Q: The target is an AraC family transcriptional regulator from Bacillota, possibly just one domain of it.

Its sequence is: MKIEEFKDIKIAYMRRIGEYGLENKSLMEKFKLHLEHQELLDERTIILGIALDNPLYVSKENQRYDVGMIISDENIDYNLPIRNIDNGQYAVFEVEHDEKAISEFWENIQTLTADLVLDDSKPIIERYTFPKIASNLCEFCIPLK

The starting minibinder, 63 residues long, is: MDDFEELASSAALGWKLLEILKEADDDGRISEEIYERGAREARRAFSGPQLRFFLRMLERVRR

Backbone model:
Amino acid sequence: MKIEEFKDIKIAYMRRIGEYGLENKSLMEKFKLHLEHQELLDERTIILGIALDNPLYVSKENQRYDVGMIISDENIDYNLPIRNIDNGQYAVFEVEHDEKAISEFWENIQTLTADLVLDDSKPIIERYTFPKIASNLCEFCIPLK
Amino acid sequence: MDDFEELASSAALGWKLLEILKEADDDGRISEEIYERGAREARRAFSGPQLRFFLRMLERVRR
Repeated sequence: MKIEEFKDIKIAYMRRIGEYGLENKSLMEKFKLHLEHQELLDERTIILGIALDNPLYVSKENQRYDVGMIISDENIDYNLPIRNIDNGQYAVFEVEHDEKAISEFWENIQTLTADLVLDDSKPIIERYTFPKIASNLCEFCIPLK
Repeated sequence: MDDFEELASSAALGWKLLEILKEADDDGRISEEIYERGAREARRAFSGPQLRFFLRMLERVRR
């Protein structure tokens, strides 16, 4: 686990509004195809999966899910909307990208975060980078106060 | 990138799972009552792969 500061991060993204479920997976597939068609996938590409709404406070029909790519060159036409990611500190956990490891991560999350002050006003972010995916790794970014 | 889509939404469950696990005992297990409530709330909030993943997580921490 390491602490990272997110500052001035922008994404080009697709959004679905509706019940979290199978359609979130479909959105990720659509987004990946969009990037392939635009020739935007390379070794520096960083993809984020973001569930923006807490299902305790937001009805199923209004829940938002974003899939986006971190951008650094605003002059490129991504043919997608652009937005900022909330600034702040995040606890970044590197996890093996398989069902067993991700399940164990979530089973132990209370212990792993016991000494942290979490900010539940911001979404938890799944982050996918080429070097880590190539090493069978993914990241969970948990916002801190 | 080709396999992440199956797991792309596990973090969508994170705040809800953290809330349920706050009620775990010293061994990290949840009571049958907490399990049933968590499962009921998950069925209202999630569907498809996210729901199946969340329910599998609850089962693993069930007493």

What is the site like?

A: It spans helices, strands and loops, mixing nonpolar target residues such as Met28, Trp106 and Ile124 with acidic ones such as Glu99, Glu107 and Glu126. Every structure and every effect on binding here is computed by a model, not measured.

Q: The first candidate carries the binder mutation L18F. What happens?

A: Leu18, in helix 2, rests against the target's Ile109 and Leu118. Phenylalanine is predicted to diminish binding. The candidate has no reliable pose, so a poor fit for the rigid ring is only a guess.

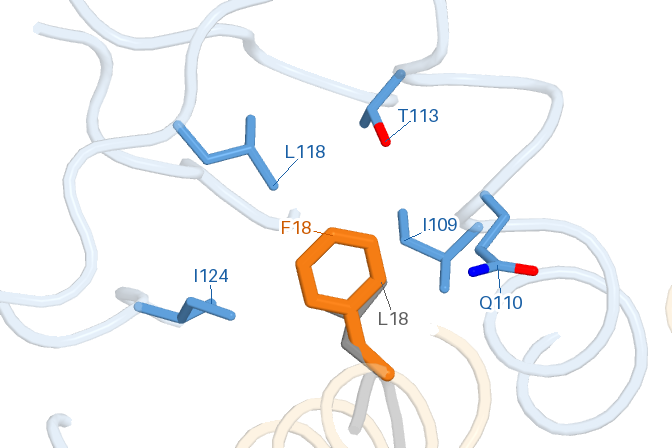
L18F, with the old side chain in gray, the new one in orange, and target residues including Ile109 and Leu118 in blue. Throughout, dashed lines are the polar contacts of just the one model drawn; some don't hold up in repeat predictions, and the text doesn't count them.

Q: What about S9D with P49L?

A: Ser9, in a loop, grazes target Asn24, Tyr65 and Glu126, while Pro49 in helix 4 meets target Leu22. The pair ranks lower than the start. Its placement is too uncertain to explain why, and neither mutation can be blamed alone.

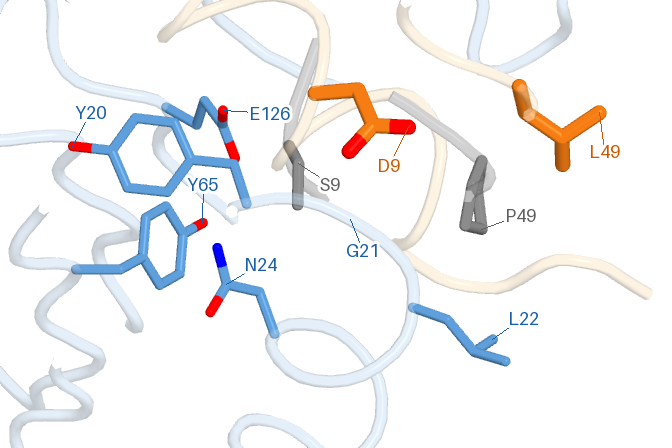
S9D and P49L with target Leu22, Asn24, Tyr65 and Glu126.

Q: And W15T?

A: Trp15 in helix 2 lies against target Leu118, Asp119, Asp120, Ile124 and Pro143, and hydrogen bonds to the Lys122 backbone. The ranking hardly moves, so tryptophan stays. Thr15 touches only target Asn54, suggesting that the ring's contacts are dispensable here or offset by a new bond from binder Ser9 to target Asn24.

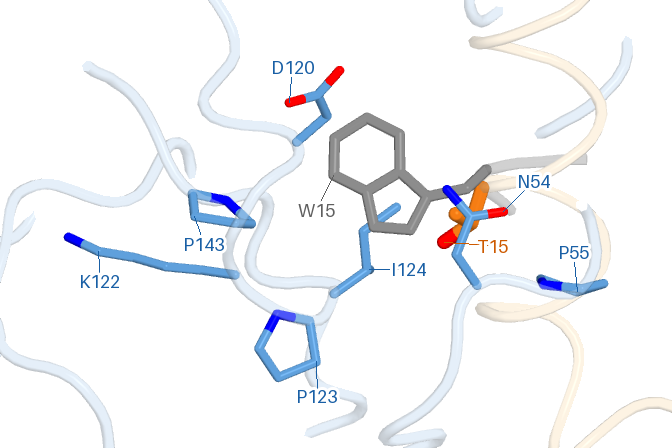
W15T near target Asn54, Asp120, Lys122 and Ile124.

Q: How does M57K fare?

A: Met57 in helix 4 contacts target Ser103, Trp106 and Glu107. Lysine underperforms in silico. No dependable pose emerges, but this partly nonpolar patch may accommodate a charge poorly, despite the nearby glutamate.

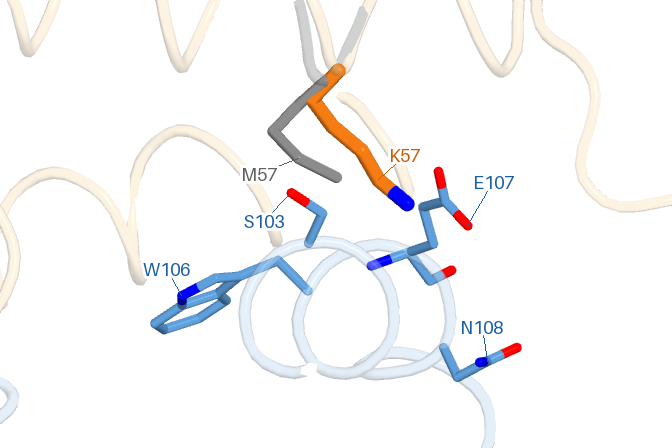
M57K overlaid on the starting pose, beside target Ser103, Trp106 and Glu107.

Q: What do L18R and F53M do together?

A: Leu18 touches target Ile109 and Leu118, and Phe53 in helix 4 touches target Ile102, Ser103 and Trp106. This candidate ranks far higher and becomes the current lead. Arg18 keeps leucine's partners and adds a salt bridge to target Asp120, while Met53 settles against target Glu99 and Ile102. Arginine's flexible stem and charged tip plausibly suit a greasy patch bordered by an acid, though either mutation could drive the gain.

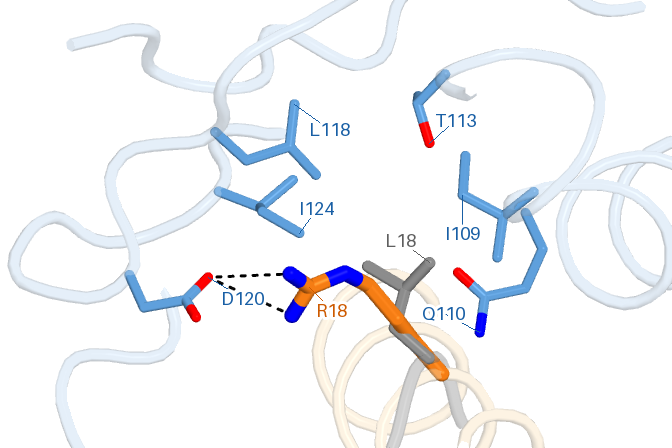
L18R with target Ile109, Leu118 and Asp120.

Q: On that background, what does S9G do?

A: Ser9 now leans on target Asn24 and Tyr65, and its backbone hydrogen bonds to Tyr65 and Glu126. Glycine is predicted to boost binding and joins the current lead. Both backbone bonds survive, and binder Trp15 gains contact with target Asp53 and Pro123. Glycine's small size and flexibility probably help the loop settle.

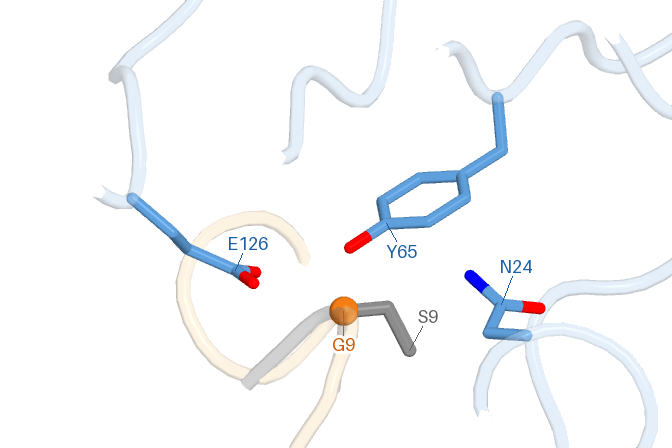
S9G with target Asn24, Tyr65 and Glu126.

Q: What about L17M?

A: Leu17 in helix 2 sits against target Trp106 and Glu107. The mutation is computed to be roughly neutral and is not kept. Met17 retains only the tryptophan contact, while binder Leu21 picks up the glutamate. Either nonpolar side chain seems adequate.

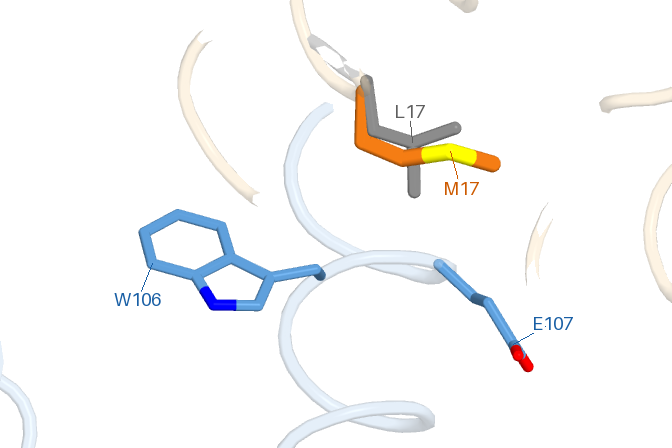
L17M beside target Trp106 and Glu107.

Q: And M53Y?

A: Met53 lies against target Glu99 and Ile102. Tyrosine ranks far lower than the current lead. It touches target Glu99 and Ser103 and hydrogen bonds to their backbones, but leaves Ile102. Both phenylalanine and methionine reach that isoleucine, so the polar bonds may be a poor trade for nonpolar packing.

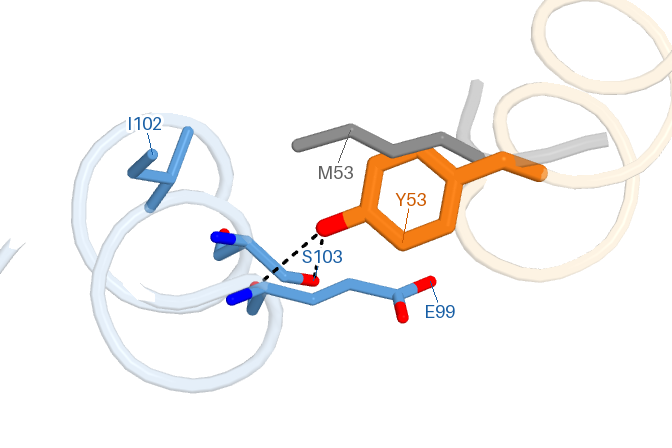
M53Y with target Glu99, Ile102 and Ser103.

Q: How does D3E compare?

A: Asp3 in helix 1 just brushes target His97. Predicted binding is essentially unchanged, and aspartate stays. Glu3 has the same charge and the same marginal contact, which probably explains the tie.

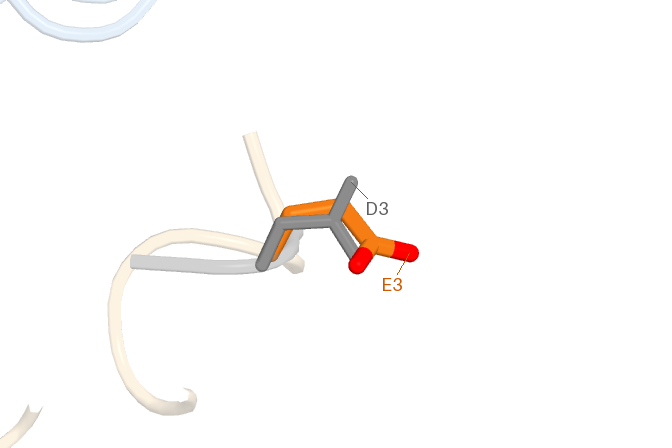
D3E, with no target residue close enough to be drawn.

Q: What happens with M57L?

A: In the current lead, Met57 rests on target Ser103 and Glu107. Leucine is computed to be strongly unfavorable. It only skims target Trp106 and Glu107, and binder Arg18 loses its packing against target Ile109 and Leu118. Taken with the lysine result, this suggests that the position needs a long, unbranched, uncharged side chain.

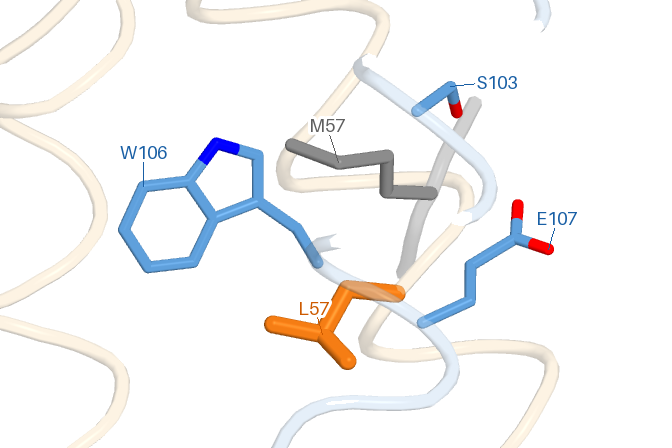
M57L with target Ser103, Trp106 and Glu107.

Q: What about F4H with P49N?

A: Phe4 in helix 1 nestles among target Met28, Lys32, Ile47, Tyr128 and Ile133, and its backbone bonds to His97. Pro49 touches target Leu22. The pair is predicted to diminish binding sharply. His4 makes no lasting contact, and Asn49 scarcely reaches target Glu99. A polar ring probably suits that largely hydrophobic pocket poorly, but losing the proline may also matter.

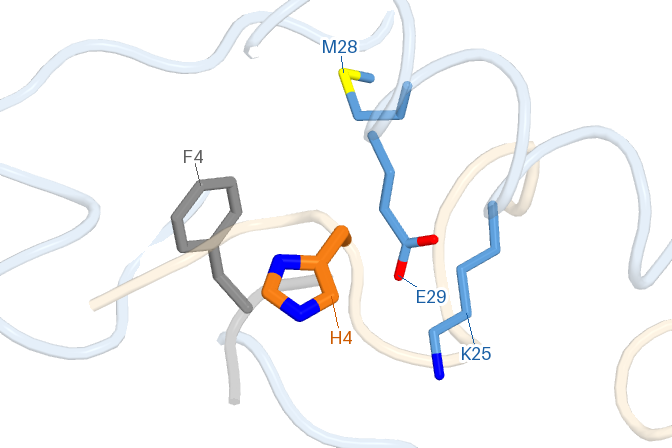
F4H, with the earlier binder overlaid on the new pose, near target Lys25, Met28 and Glu29.

Q: How does G9W do?

A: Gly9 bonds through its backbone to target Tyr65 and Glu126. Tryptophan underperforms by a wide margin in silico. It touches target Gly21 but loses both bonds, and binder Ala8 comes off target Asn24 and Met28. The bulk likely forces the loop to rearrange.

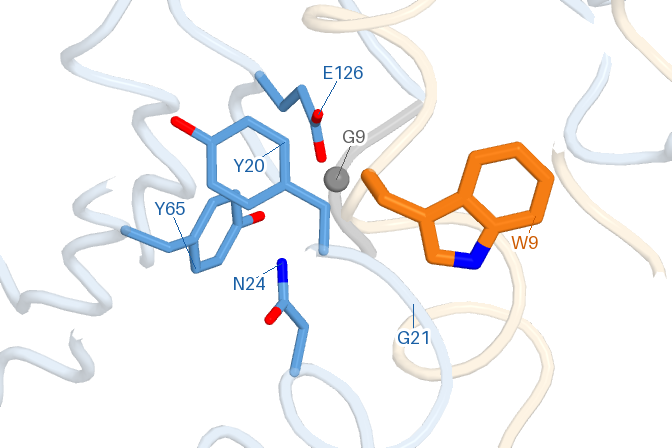
G9W with target Gly21, Asn24, Tyr65 and Glu126.

Q: And G9F?

A: This replaces the same glycine, with its backbone bonds to target Tyr65 and Glu126. The candidate ranks far lower. It cannot be placed with confidence, though crowding by the ring would fit the tryptophan result.

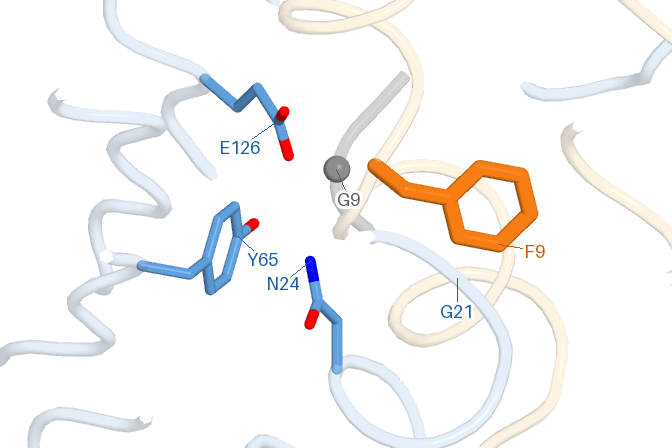
G9F near target Gly21, Asn24, Tyr65 and Glu126.

Q: What does S47Q do?

A: Ser47, in the loop before helix 4, touches the target's Glu19 and pairs backbone to backbone with its Tyr20. Glutamine is computed to be unfavorable. It keeps the first contact but loses the hydrogen bond, and binder Ala45 and Pro49 lose contacts too. The longer side chain may shift the whole loop.

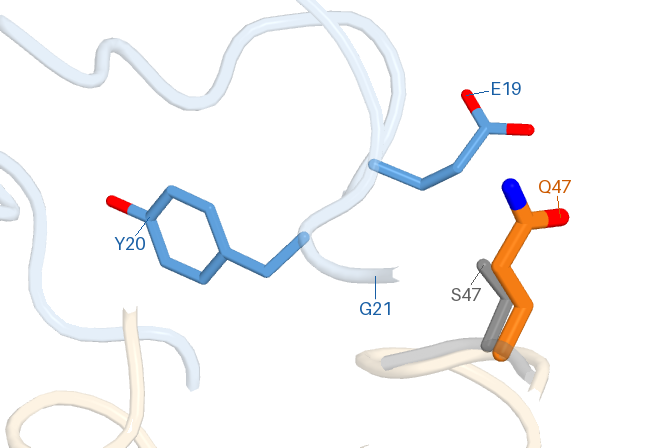
S47Q with target Glu19, Tyr20 and Gly21.

Q: How about L7T with Q50Y?

A: Leu7 in helix 1 contacts target His97, Asp98, Glu99 and Ile102. Gln50 in helix 4 rests on target Gly21 and hydrogen bonds to its backbone. The combination ranks lower. Thr7 gains a hydrogen bond to target His97 but no longer reaches Asp98 or Glu99, and Tyr50 stays on target Gly21 without the bond. Either loss could be responsible.

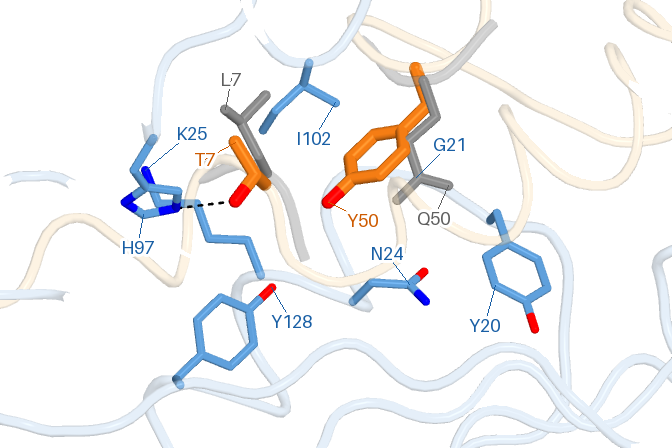
L7T and Q50Y with target Gly21, His97 and Ile102.

Q: What happens with K16M?

A: Lys16 in helix 2 makes only glancing contact with target Leu56. Methionine outperforms it in silico and enters the current lead. Met16 lies against both Pro55 and Leu56 of the target, a nonpolar patch that likely prefers an uncharged partner.

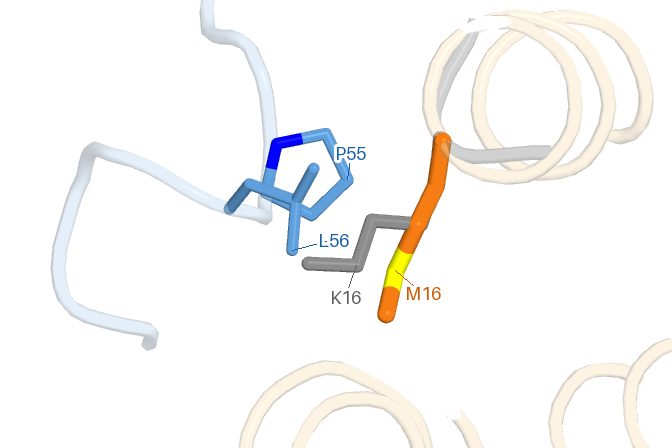
K16M beside target Pro55 and Leu56.

Q: And A11T with E19K?

A: Both are in helix 2. Ala11 fits against target Ile124, Glu126 and Phe140, with a backbone bond to Glu126. The binder's Glu19 touches target Leu56 and sits near the like-charged Asp120. Together the mutations are predicted to diminish binding greatly. Yet Thr11 adds contact with target Trp106 and another bond to Glu126, and Lys19 forms a salt bridge with target Asp120. These gains do not explain the result. Losses elsewhere, such as binder Ala8 leaving target Met28, hint at a shifted fit that cannot be assigned to either mutation.

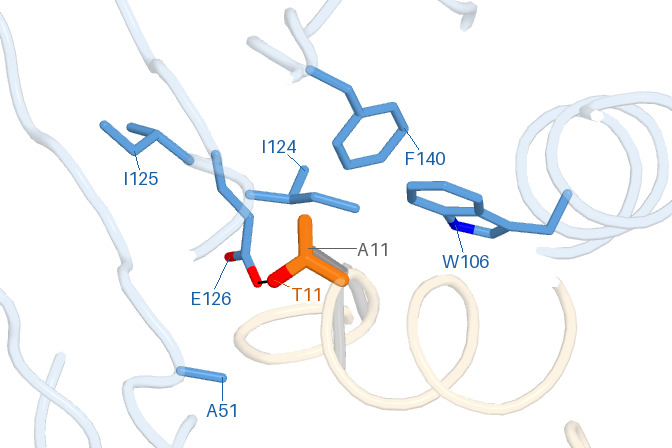
A11T with target Trp106, Ile124, Glu126 and Phe140.

Q: Which design ranks highest overall?

A: The one carrying S9G, K16M, L18R and F53M. It ranks far higher than the start, and its interface is predicted with confidence.

Its sequence is: MDDFEELAGSAALGWMLREILKEADDDGRISEEIYERGAREARRAFSGPQLRMFLRMLERVRR

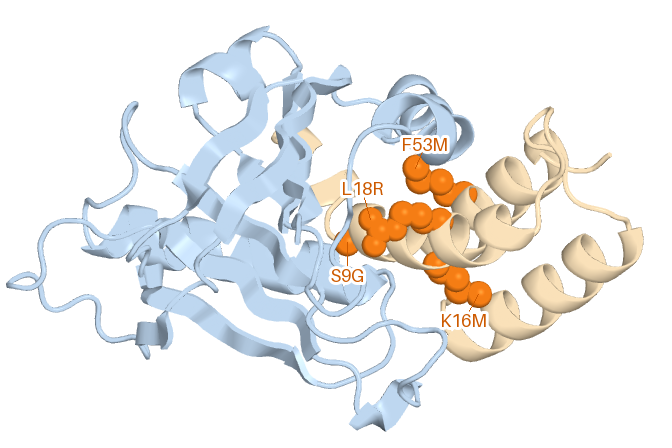
The whole final complex, with the target in pale blue, the binder in pale orange and side chains that differ from the start as orange spheres.

Q: What does this target want from a binder?

A: The predictions favor close backbone contact in the binder's loops. Glycine at position 9 bonds to target Tyr65 and Glu126, and serine at 47 pairs with target Tyr20. They also favor flexible nonpolar side chains, with methionine at 16 against target Pro55 and Leu56, at 53 against Glu99 and Ile102, and at 57 against Ser103 and Glu107.

Less firmly, because the evidence comes from paired mutations, they favor binder Arg18 reaching target Asp120, hydrophobic Phe4 and Leu7 in helix 1, and a small Ala11. Binder positions 3, 15 and 17 each tolerate the one substitution tried.

They disfavor aromatic rings at binder position 9, phenylalanine at 18, glutamine at 47, tyrosine at 53, and lysine or leucine at 57. An added hydrogen bond or salt bridge is no guarantee of better predicted binding when existing packing is lost along the way.